Substitutions in a minibinder against SixA

The target was the bacterial phosphohistidine phosphatase SixA: MALFLVQHGKSLPKDKDPEQSLSEEGRADVERIANDAKEHGLHVSRIQHSGKKRAQQTADILASALNPQGGVQKTSGINPLDDVSAVAKQIDHTDNLMLVGHLPFMEKLTSFLLTGLTDRPMLKFQNGGIVCLDIDNGAWVIKWTLMPKLG

The starting minibinder was: MLESNGAFLRRMERQFRNFQENRANYRPANYYFFLKLRVLRRMEQMTPEERRAARRFLRRLRRYFRREFGISRSQ

Structure prediction before any mutation:
């Protein structure tokens, strides 16, 4: 039961693009990460995103490389300031789900799954990066991370 | 959960190794505290022999985080 958490790729500021589409750098980073994930044999059943343009574009690039059987869908409840507890309850029954969303939500969700608290951030997400969580003997663990910048 | 105490400590060792291989992506103080507390909580259920193994792991953990990040906590 793997869970993949993605912060959307770098996006344009609102004053350049009201929809805050991915920047050229953001698209390139996500494409590189998607290819790396494909080369490592990453298996993703479904990709869900917040519906914001930058998250949708990120999800679509990842889907092109990873070919999830369940496809790509918009989901509610993963906007930047949404409450993580509702989503966390649903995740307990999901297999190989990828969520594409935003900070601080993704940091808070990771903290909540690992500790039960939202204010213990353990990972530094990067735009376009993938964090893999898994359940190991009934407890959430950080399995691996794949980030555009290695250090 | 019916994980043995030996299997638990092996899992903690794997998590520590995974951290070491990708440490730039972590916040080290919060992760150190997280691993430490999981081991301390489990130790309440261990035999004296198992506790010695757990304390050896905790000493390696503390030494590593102190050396690499300057994190200092009494045990």
């Amino acid at each position: 039961m793997a869970l993949f958490l993605v912060q959307h790729g770098k996006s344009l500021p609102k004053d350049k693009d009201p929809e805050q589409s991915l920047s050229e750098e953001g698209r390139a980073d996500v494409e590189r990460i998607a290819n790396d994930a494909k080369e490592h044999g990453l298996h993703v059943s479904r990709i869900q995103h917040s519906g914001k343009k930058r998250a949708q574009q990120t999800a679509d690039i990842l889907a092109s490389a990873l070919n999830p059987q369940g496809g790509v869908q918009k989901t509610s409840g993963i906007n930047p300031l949404d409450d993580v507890s509702a989503v966390a309850k649903q995740i307990d029954h999901t297999d190989n789900l990828m969520l594409v969303g935003h900070l601080p939500f993704m940091e808070k969700l990771t903290s909540f799954l690992l500790t039960g608290l939202t204010d213990r951030p353990m990972l530094k997400f990067q735009n376009g990066g993938i964090v893999c969580l898994d359940i190991d003997n009934g407890a959430w663990v950080i399995k691996w991370t794949l980030m555009p910048k290695l250090g | 959960m019916l994980e043995s105490n030996g299997a638990f400590l092996r899992r903690m060792e794997r998590q520590f190794r995974n951290f070491q291989e990708n440490r730039a992506n972590y916040r080290p103080a919060n992760y150190y505290f997280f691993l430490k507390l999981r081991v301390l909580r489990r130790m309440e259920q261990m035999t004296p022999e198992e506790r010695r193994a757990a304390r050896r792991f905790l000493r390696r953990l503390r030494r590593y985080f102190r050396r690499e990040f300057g994190i200092s906590r009494s045990q």

All structures and binding outcomes described here came from computational prediction, not from measurement.

The first trial, p.Arg27Pro, scored far below the starting design, which remained the template. Binder Arg27, in the loop between the first two helices, had formed a salt bridge with target Glu107, lain against Pro121, Met122 and Lys124, and paired its backbone with that of Met122. The variant could not be placed reliably. Proline lacks both the charge and a backbone NH, so it probably undermined side-chain and main-chain recognition together.

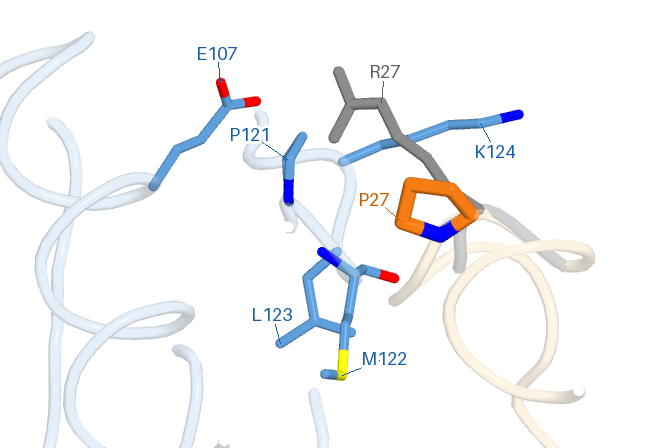
Binder p.Arg27Pro overlaid on the template pose near target Glu107 and Met122, with the old side chain gray, the new one orange and target residues blue. The close-ups each come from a single predicted structure, whose polar contacts are dashed; the text goes by what most predictions agree on, which may be fewer bonds.

In trial 2, p.Arg11Tyr scored level with the template and was not kept. Arg11, on the binder's first helix, had been salt-bridged to target Asp136. Tyrosine instead rested on target Val141 and hydrogen-bonded to the Ile142 backbone, apparently an even exchange.

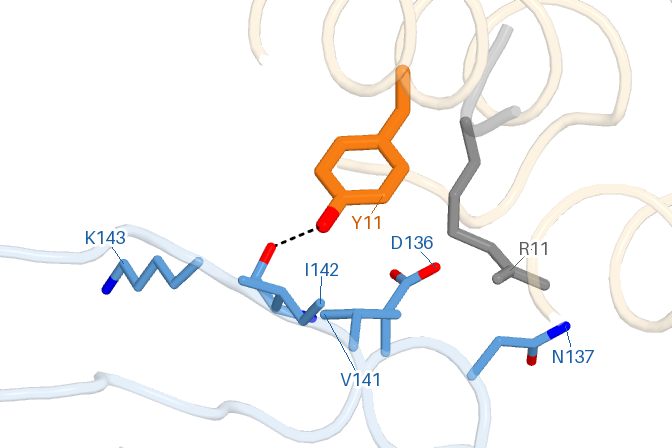
Binder p.Arg11Tyr with target Asp136, Val141 and Ile142.

Trial 3, p.Asn25Gln, was predicted to weaken binding greatly. Binder Asn25, at the end of the first helix, had made a main-chain hydrogen bond with target Lys124 and also bonded to Thr145. The variant had no dependable pose. Since glutamine carries the same amide a methylene farther out, reach seemed to matter here.

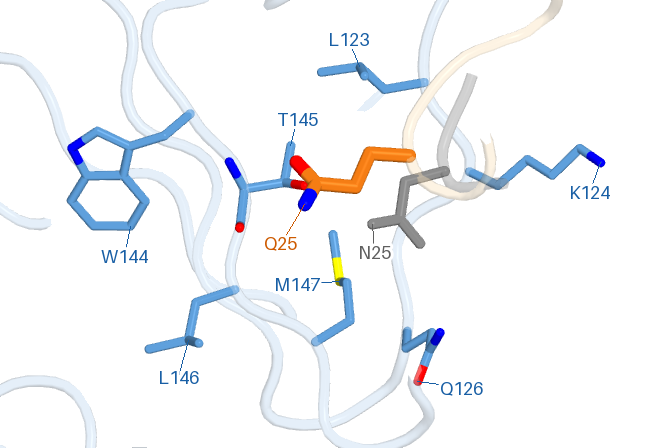
Binder p.Asn25Gln overlaid on the template pose beside target Lys124 and Thr145.

In trial 4, p.Asn22Gln was expected to help, and it became the template. Asn22, on the binder's first helix, had only grazed target Thr145. Glutamine packed against that threonine and hydrogen-bonded to both its side chain and its backbone. The added length presumably brought the amide within range.

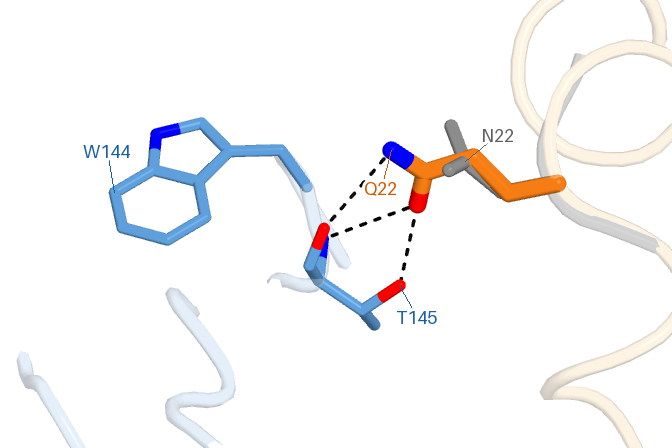
Binder p.Asn22Gln with target Trp144 and Thr145.

Trial 5, p.Phe34His, scored far below the new template. Phe34, on the binder's second helix, had sat against target Leu114 and Met122. Histidine kept Met122 but traded Leu114 for Thr115, and binder Tyr31 lost touch with target Ile142. A smaller, more polar ring was probably a poor match for this hydrophobic patch.

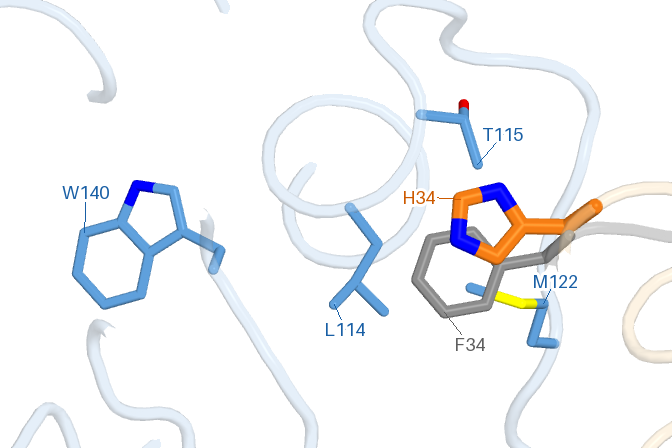
Binder p.Phe34His with target Leu114, Thr115 and Met122.

Trial 6, p.Leu2Ala/p.Arg27Tyr, was expected to hurt badly. Leu2, near the binder's N terminus, had no persistent target contact, whereas Arg27 had engaged target Glu107 and the Met122 and Leu123 backbone. That made the arginine the likelier loss, but no reliable complex emerged and neither substitution was tested alone.

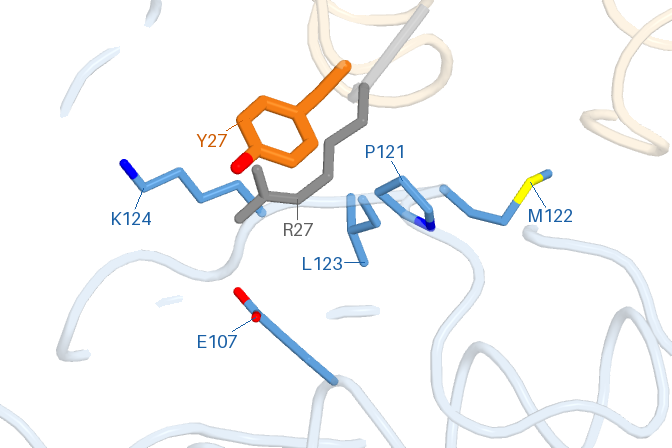
Binder p.Arg27Tyr with target Glu107, Met122 and Leu123.

In trial 7, p.Arg27Tyr/p.Phe34Tyr scored far below the template, with no convincing placement. The pair removed the charge facing target Glu107 and added a hydroxyl to the ring that had lain on Leu114 and Met122. Either could have been costly.

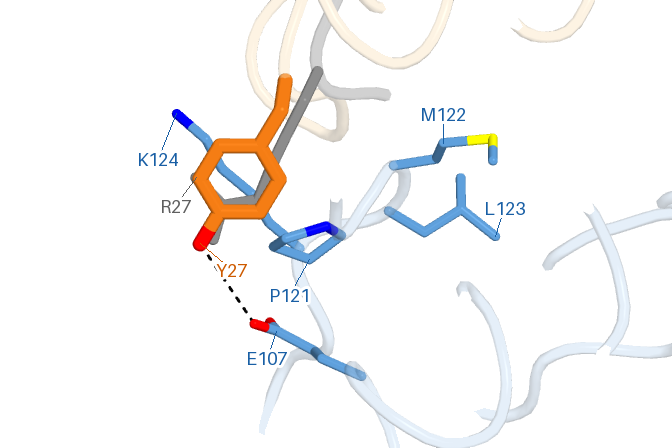
Binder p.Arg27Tyr with target Glu107, Pro121 and Lys124.

Trial 8, p.Arg27Phe, was predicted to weaken binding, though less severely than the earlier variants at this position. The ring lay along target Pro121 through Lys124 and preserved the backbone pairing with Met122, but the Glu107 salt bridge and the hydrogen bond to the Leu123 backbone were gone. Packing apparently replaced only part of what arginine supplied.

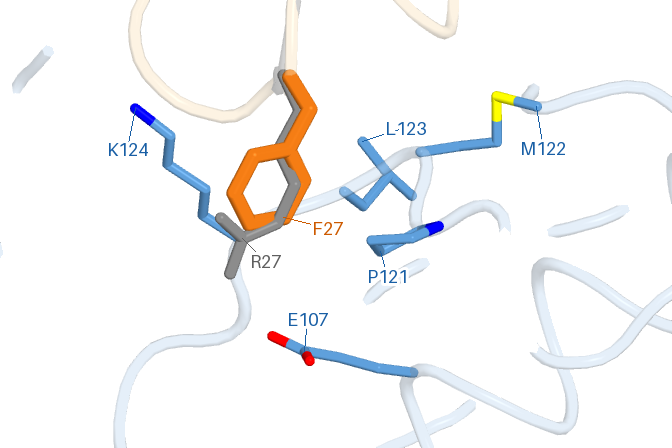
Binder p.Arg27Phe with target Glu107 and Pro121 through Lys124.

In trial 9, p.Tyr26Phe scored above the template and was carried forward with Gln22. At this binder loop position, both rings packed against target Leu123 and Ile142. Elsewhere, binder Gln22 gained a hydrogen bond to the target Lys143 backbone, while binder Tyr31 left Ile142. The ring's unchanged partners did not explain the gain, although shedding a hydroxyl beside aliphatic side chains may have eased burial.

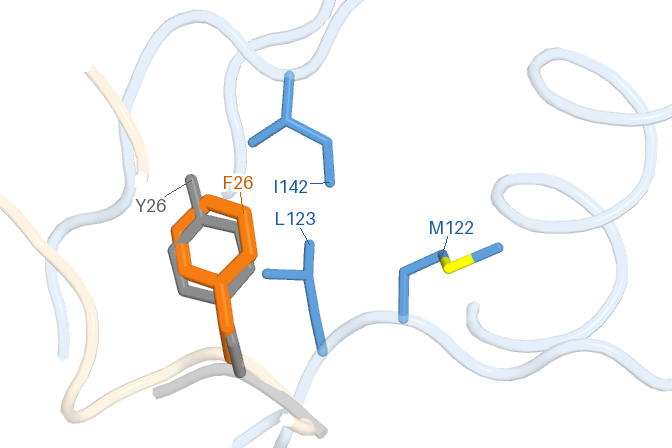
Binder p.Tyr26Phe with target Leu123 and Ile142.

Trial 10, p.Asn30Trp, was expected to hurt severely. Asn30, early in the binder's second helix, had hydrogen-bonded to the backbone of target Pro121. Tryptophan gave no trustworthy pose, perhaps because an indole could not make the same close polar approach as a small amide.

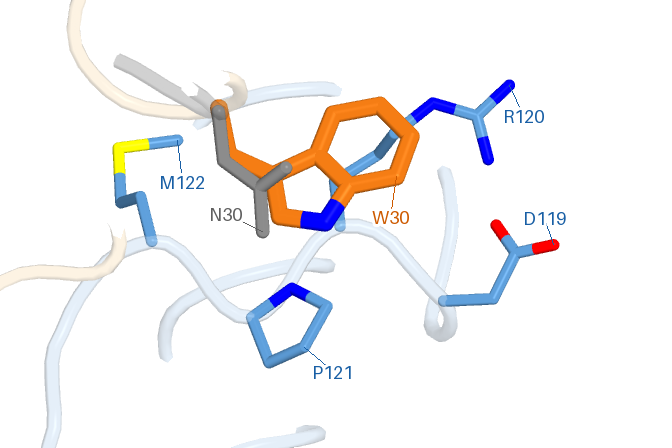
Binder p.Asn30Trp with target Arg120, Pro121 and Met122.

In trial 11, p.Asn30Tyr scored far below the template. Tyrosine spread over target Arg120, Pro121 and Met122 but gave up the hydrogen bond to the Pro121 backbone, which binder Arg27 now made. Among other shifts, binder Gln22 lost its bond to target Lys143. Broader packing did not seem to compensate for losing the compact asparagine.

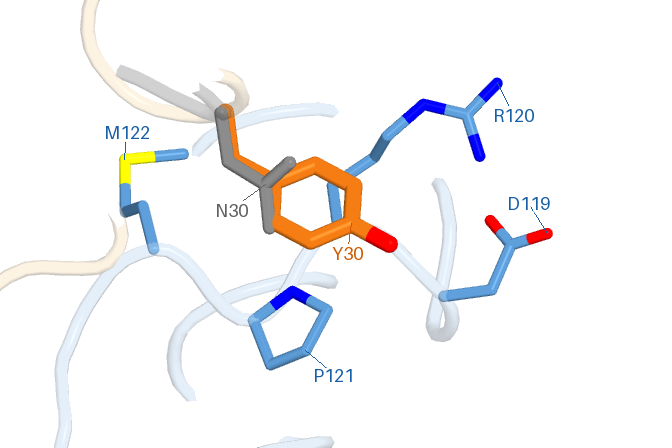
Binder p.Asn30Tyr with target Arg120, Pro121 and Met122.

For trial 12, p.Asn18Glu/p.Asn30Thr, the prediction was much weaker binding and an uncertain pose. Asn18, on the binder's first helix, had hydrogen-bonded to the backbone of target Ile142 and Lys143, as Asn30 had to Pro121. A carboxylate cannot donate to a carbonyl, and threonine has a shorter reach, but their effects could not be separated.

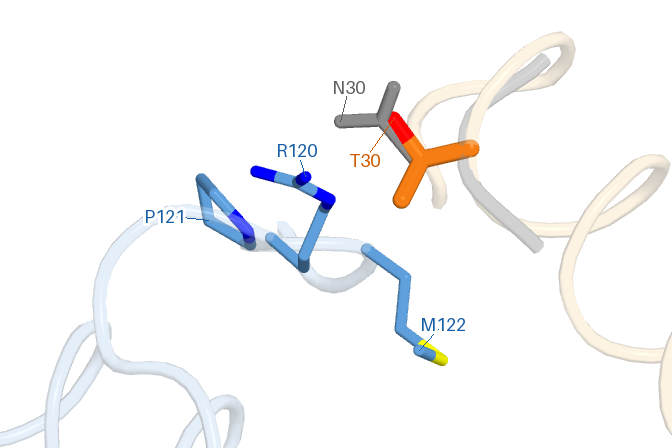
Binder p.Asn30Thr with target Arg120, Pro121 and Met122.

Trial 13, p.Gly6Glu/p.Arg11Glu, was predicted to strengthen binding, and both substitutions entered the template. Binder position 6 made no lasting target contact before or after. Arg11 had touched target Ala139 and bonded to the Asp136 backbone, whereas Glu11 lay against the similarly charged Asp136. Binder Arg14 lost its salt bridge to that aspartate and approached the positive Lys143. Binder Gln22 and Tyr31 gained packing, but Asn18 and Gln22 gave up hydrogen bonds to the target backbone. These mixed changes did not account for the result. Replacing glycine may have steadied the first helix, though neither substitution could be credited alone.

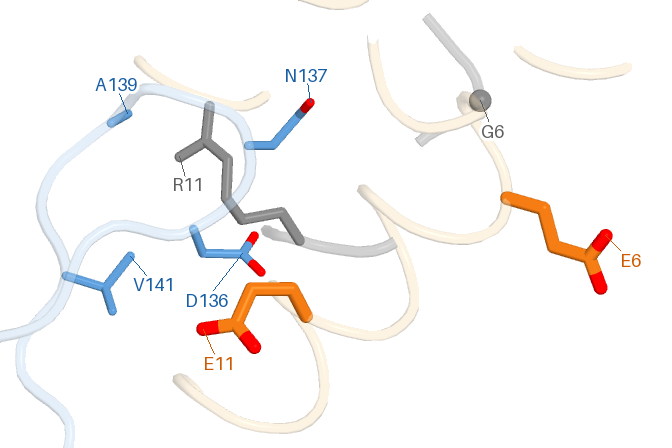
Binder p.Gly6Glu/p.Arg11Glu with target Asp136, Asn137 and Ala139.

Trial 14 applied p.Arg27Pro to this template and scored far below it. As before, the binder could not be placed with confidence, suggesting that the accumulated substitutions had not relieved its dependence on the contacts with target Glu107 and Met122.

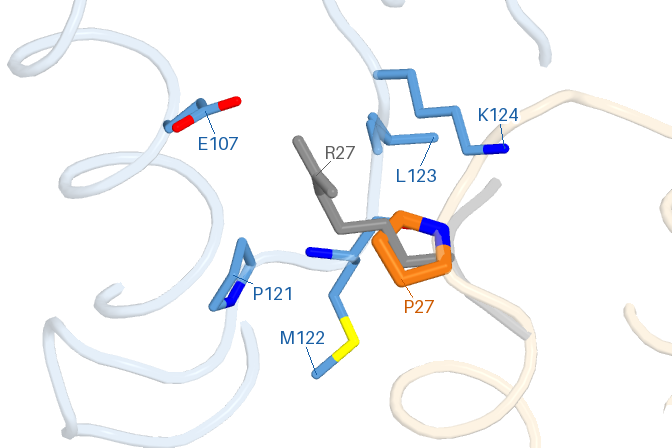
Binder p.Arg27Pro overlaid on the template pose near target Glu107 and Met122.

In trial 15, p.Phe26Val/p.Arg27Glu was expected to hurt greatly, and it yielded no reliable complex. Valine would offer less surface to target Leu123 and Ile142, and glutamate would face Glu107 with a like charge. Both were plausible causes.

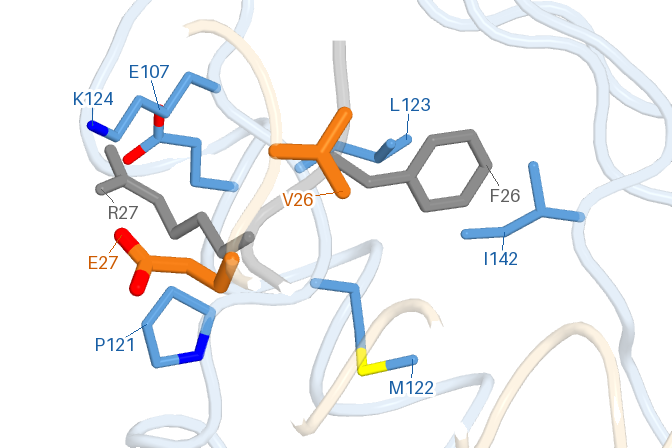
Binder p.Phe26Val/p.Arg27Glu overlaid on the template pose near target Glu107, Leu123 and Ile142.

Trial 16, p.Glu11Arg/p.Arg27Pro, scored far below the template, its pose unresolved. Restoring binder Arg11 removed the negative charge that had sat near target Asp136, but any effect was probably masked by the proline, which had been very damaging by itself.

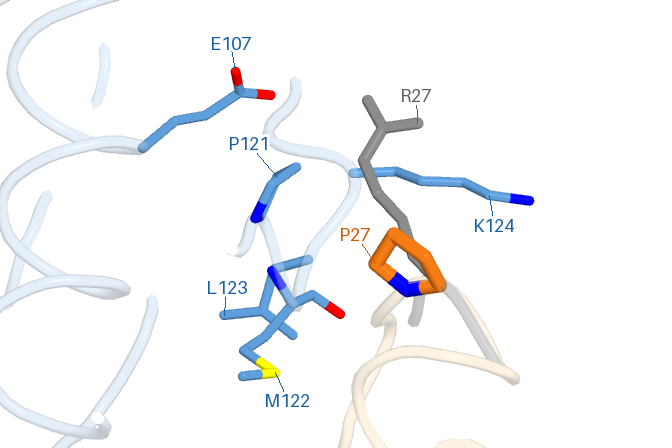
Binder p.Arg27Pro overlaid on the template pose beside target Glu107 and Pro121 through Lys124.

In trial 17, p.Glu11Met left predicted binding essentially unchanged, so the template kept Glu11. Methionine lay against target Asp136 and Asn137 without a like charge, and binder Arg14 regained its salt bridge to Asp136, while binder Gln22 and Tyr31 lost packing. As with tyrosine earlier, position 11 appeared tolerant of quite different chemistry.

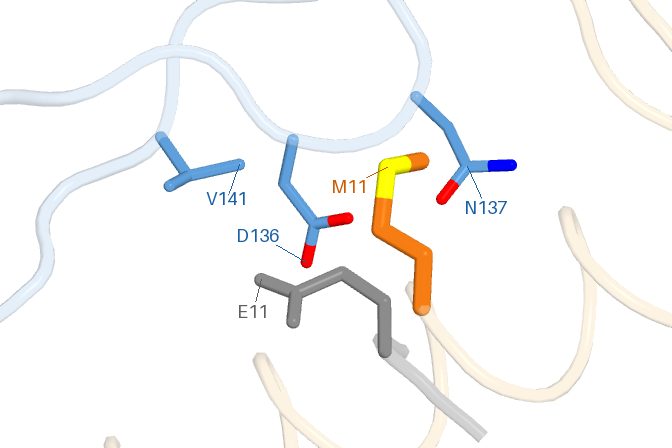
Binder p.Glu11Met with target Asp136, Asn137 and Val141.

The best design in the series, p.Gly6Glu/p.Arg11Glu/p.Asn22Gln/p.Tyr26Phe, scored far above the start and had a confidently predicted interface. Its sequence was: MLESNEAFLREMERQFRNFQEQRANFRPANYYFFLKLRVLRRMEQMTPEERRAARRFLRRLRRYFRREFGISRSQ

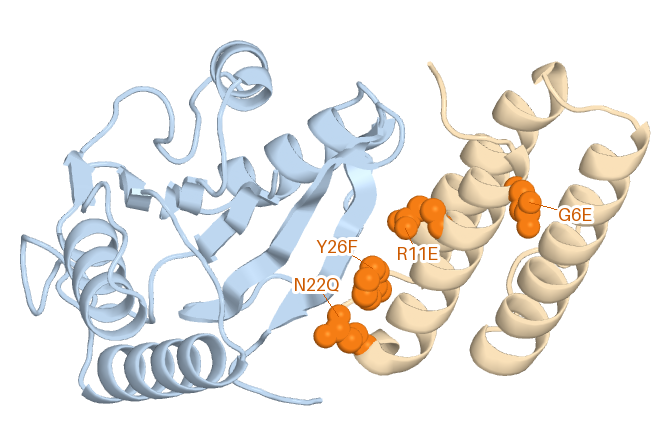
The whole final complex, with SixA pale blue, the binder pale orange and the side chains that differ from the start as orange spheres.

Taken together, the predictions favored a binder that gripped the SixA loop from Pro121 to Lys124 and the strand around Ile142 to Thr145. Arginine at binder position 27 was central, joining a salt bridge to target Glu107 with packing and backbone hydrogen bonds. Phenylalanine was preferred at binder position 26, against target Leu123 and Ile142, and at 34, against Leu114 and Met122. The polar sites favored amides of particular lengths: binder Gln22 for target Thr145, Asn25 for Lys124 and Thr145, and Asn30 for the Pro121 backbone. Glutamates at binder positions 6 and 11 were favored as a pair, though 11 accepted other side chains. The predictions argued against replacing binder Arg27, especially with proline, and against lengthening Asn25, putting a bulky aromatic at 30 or placing histidine at 34.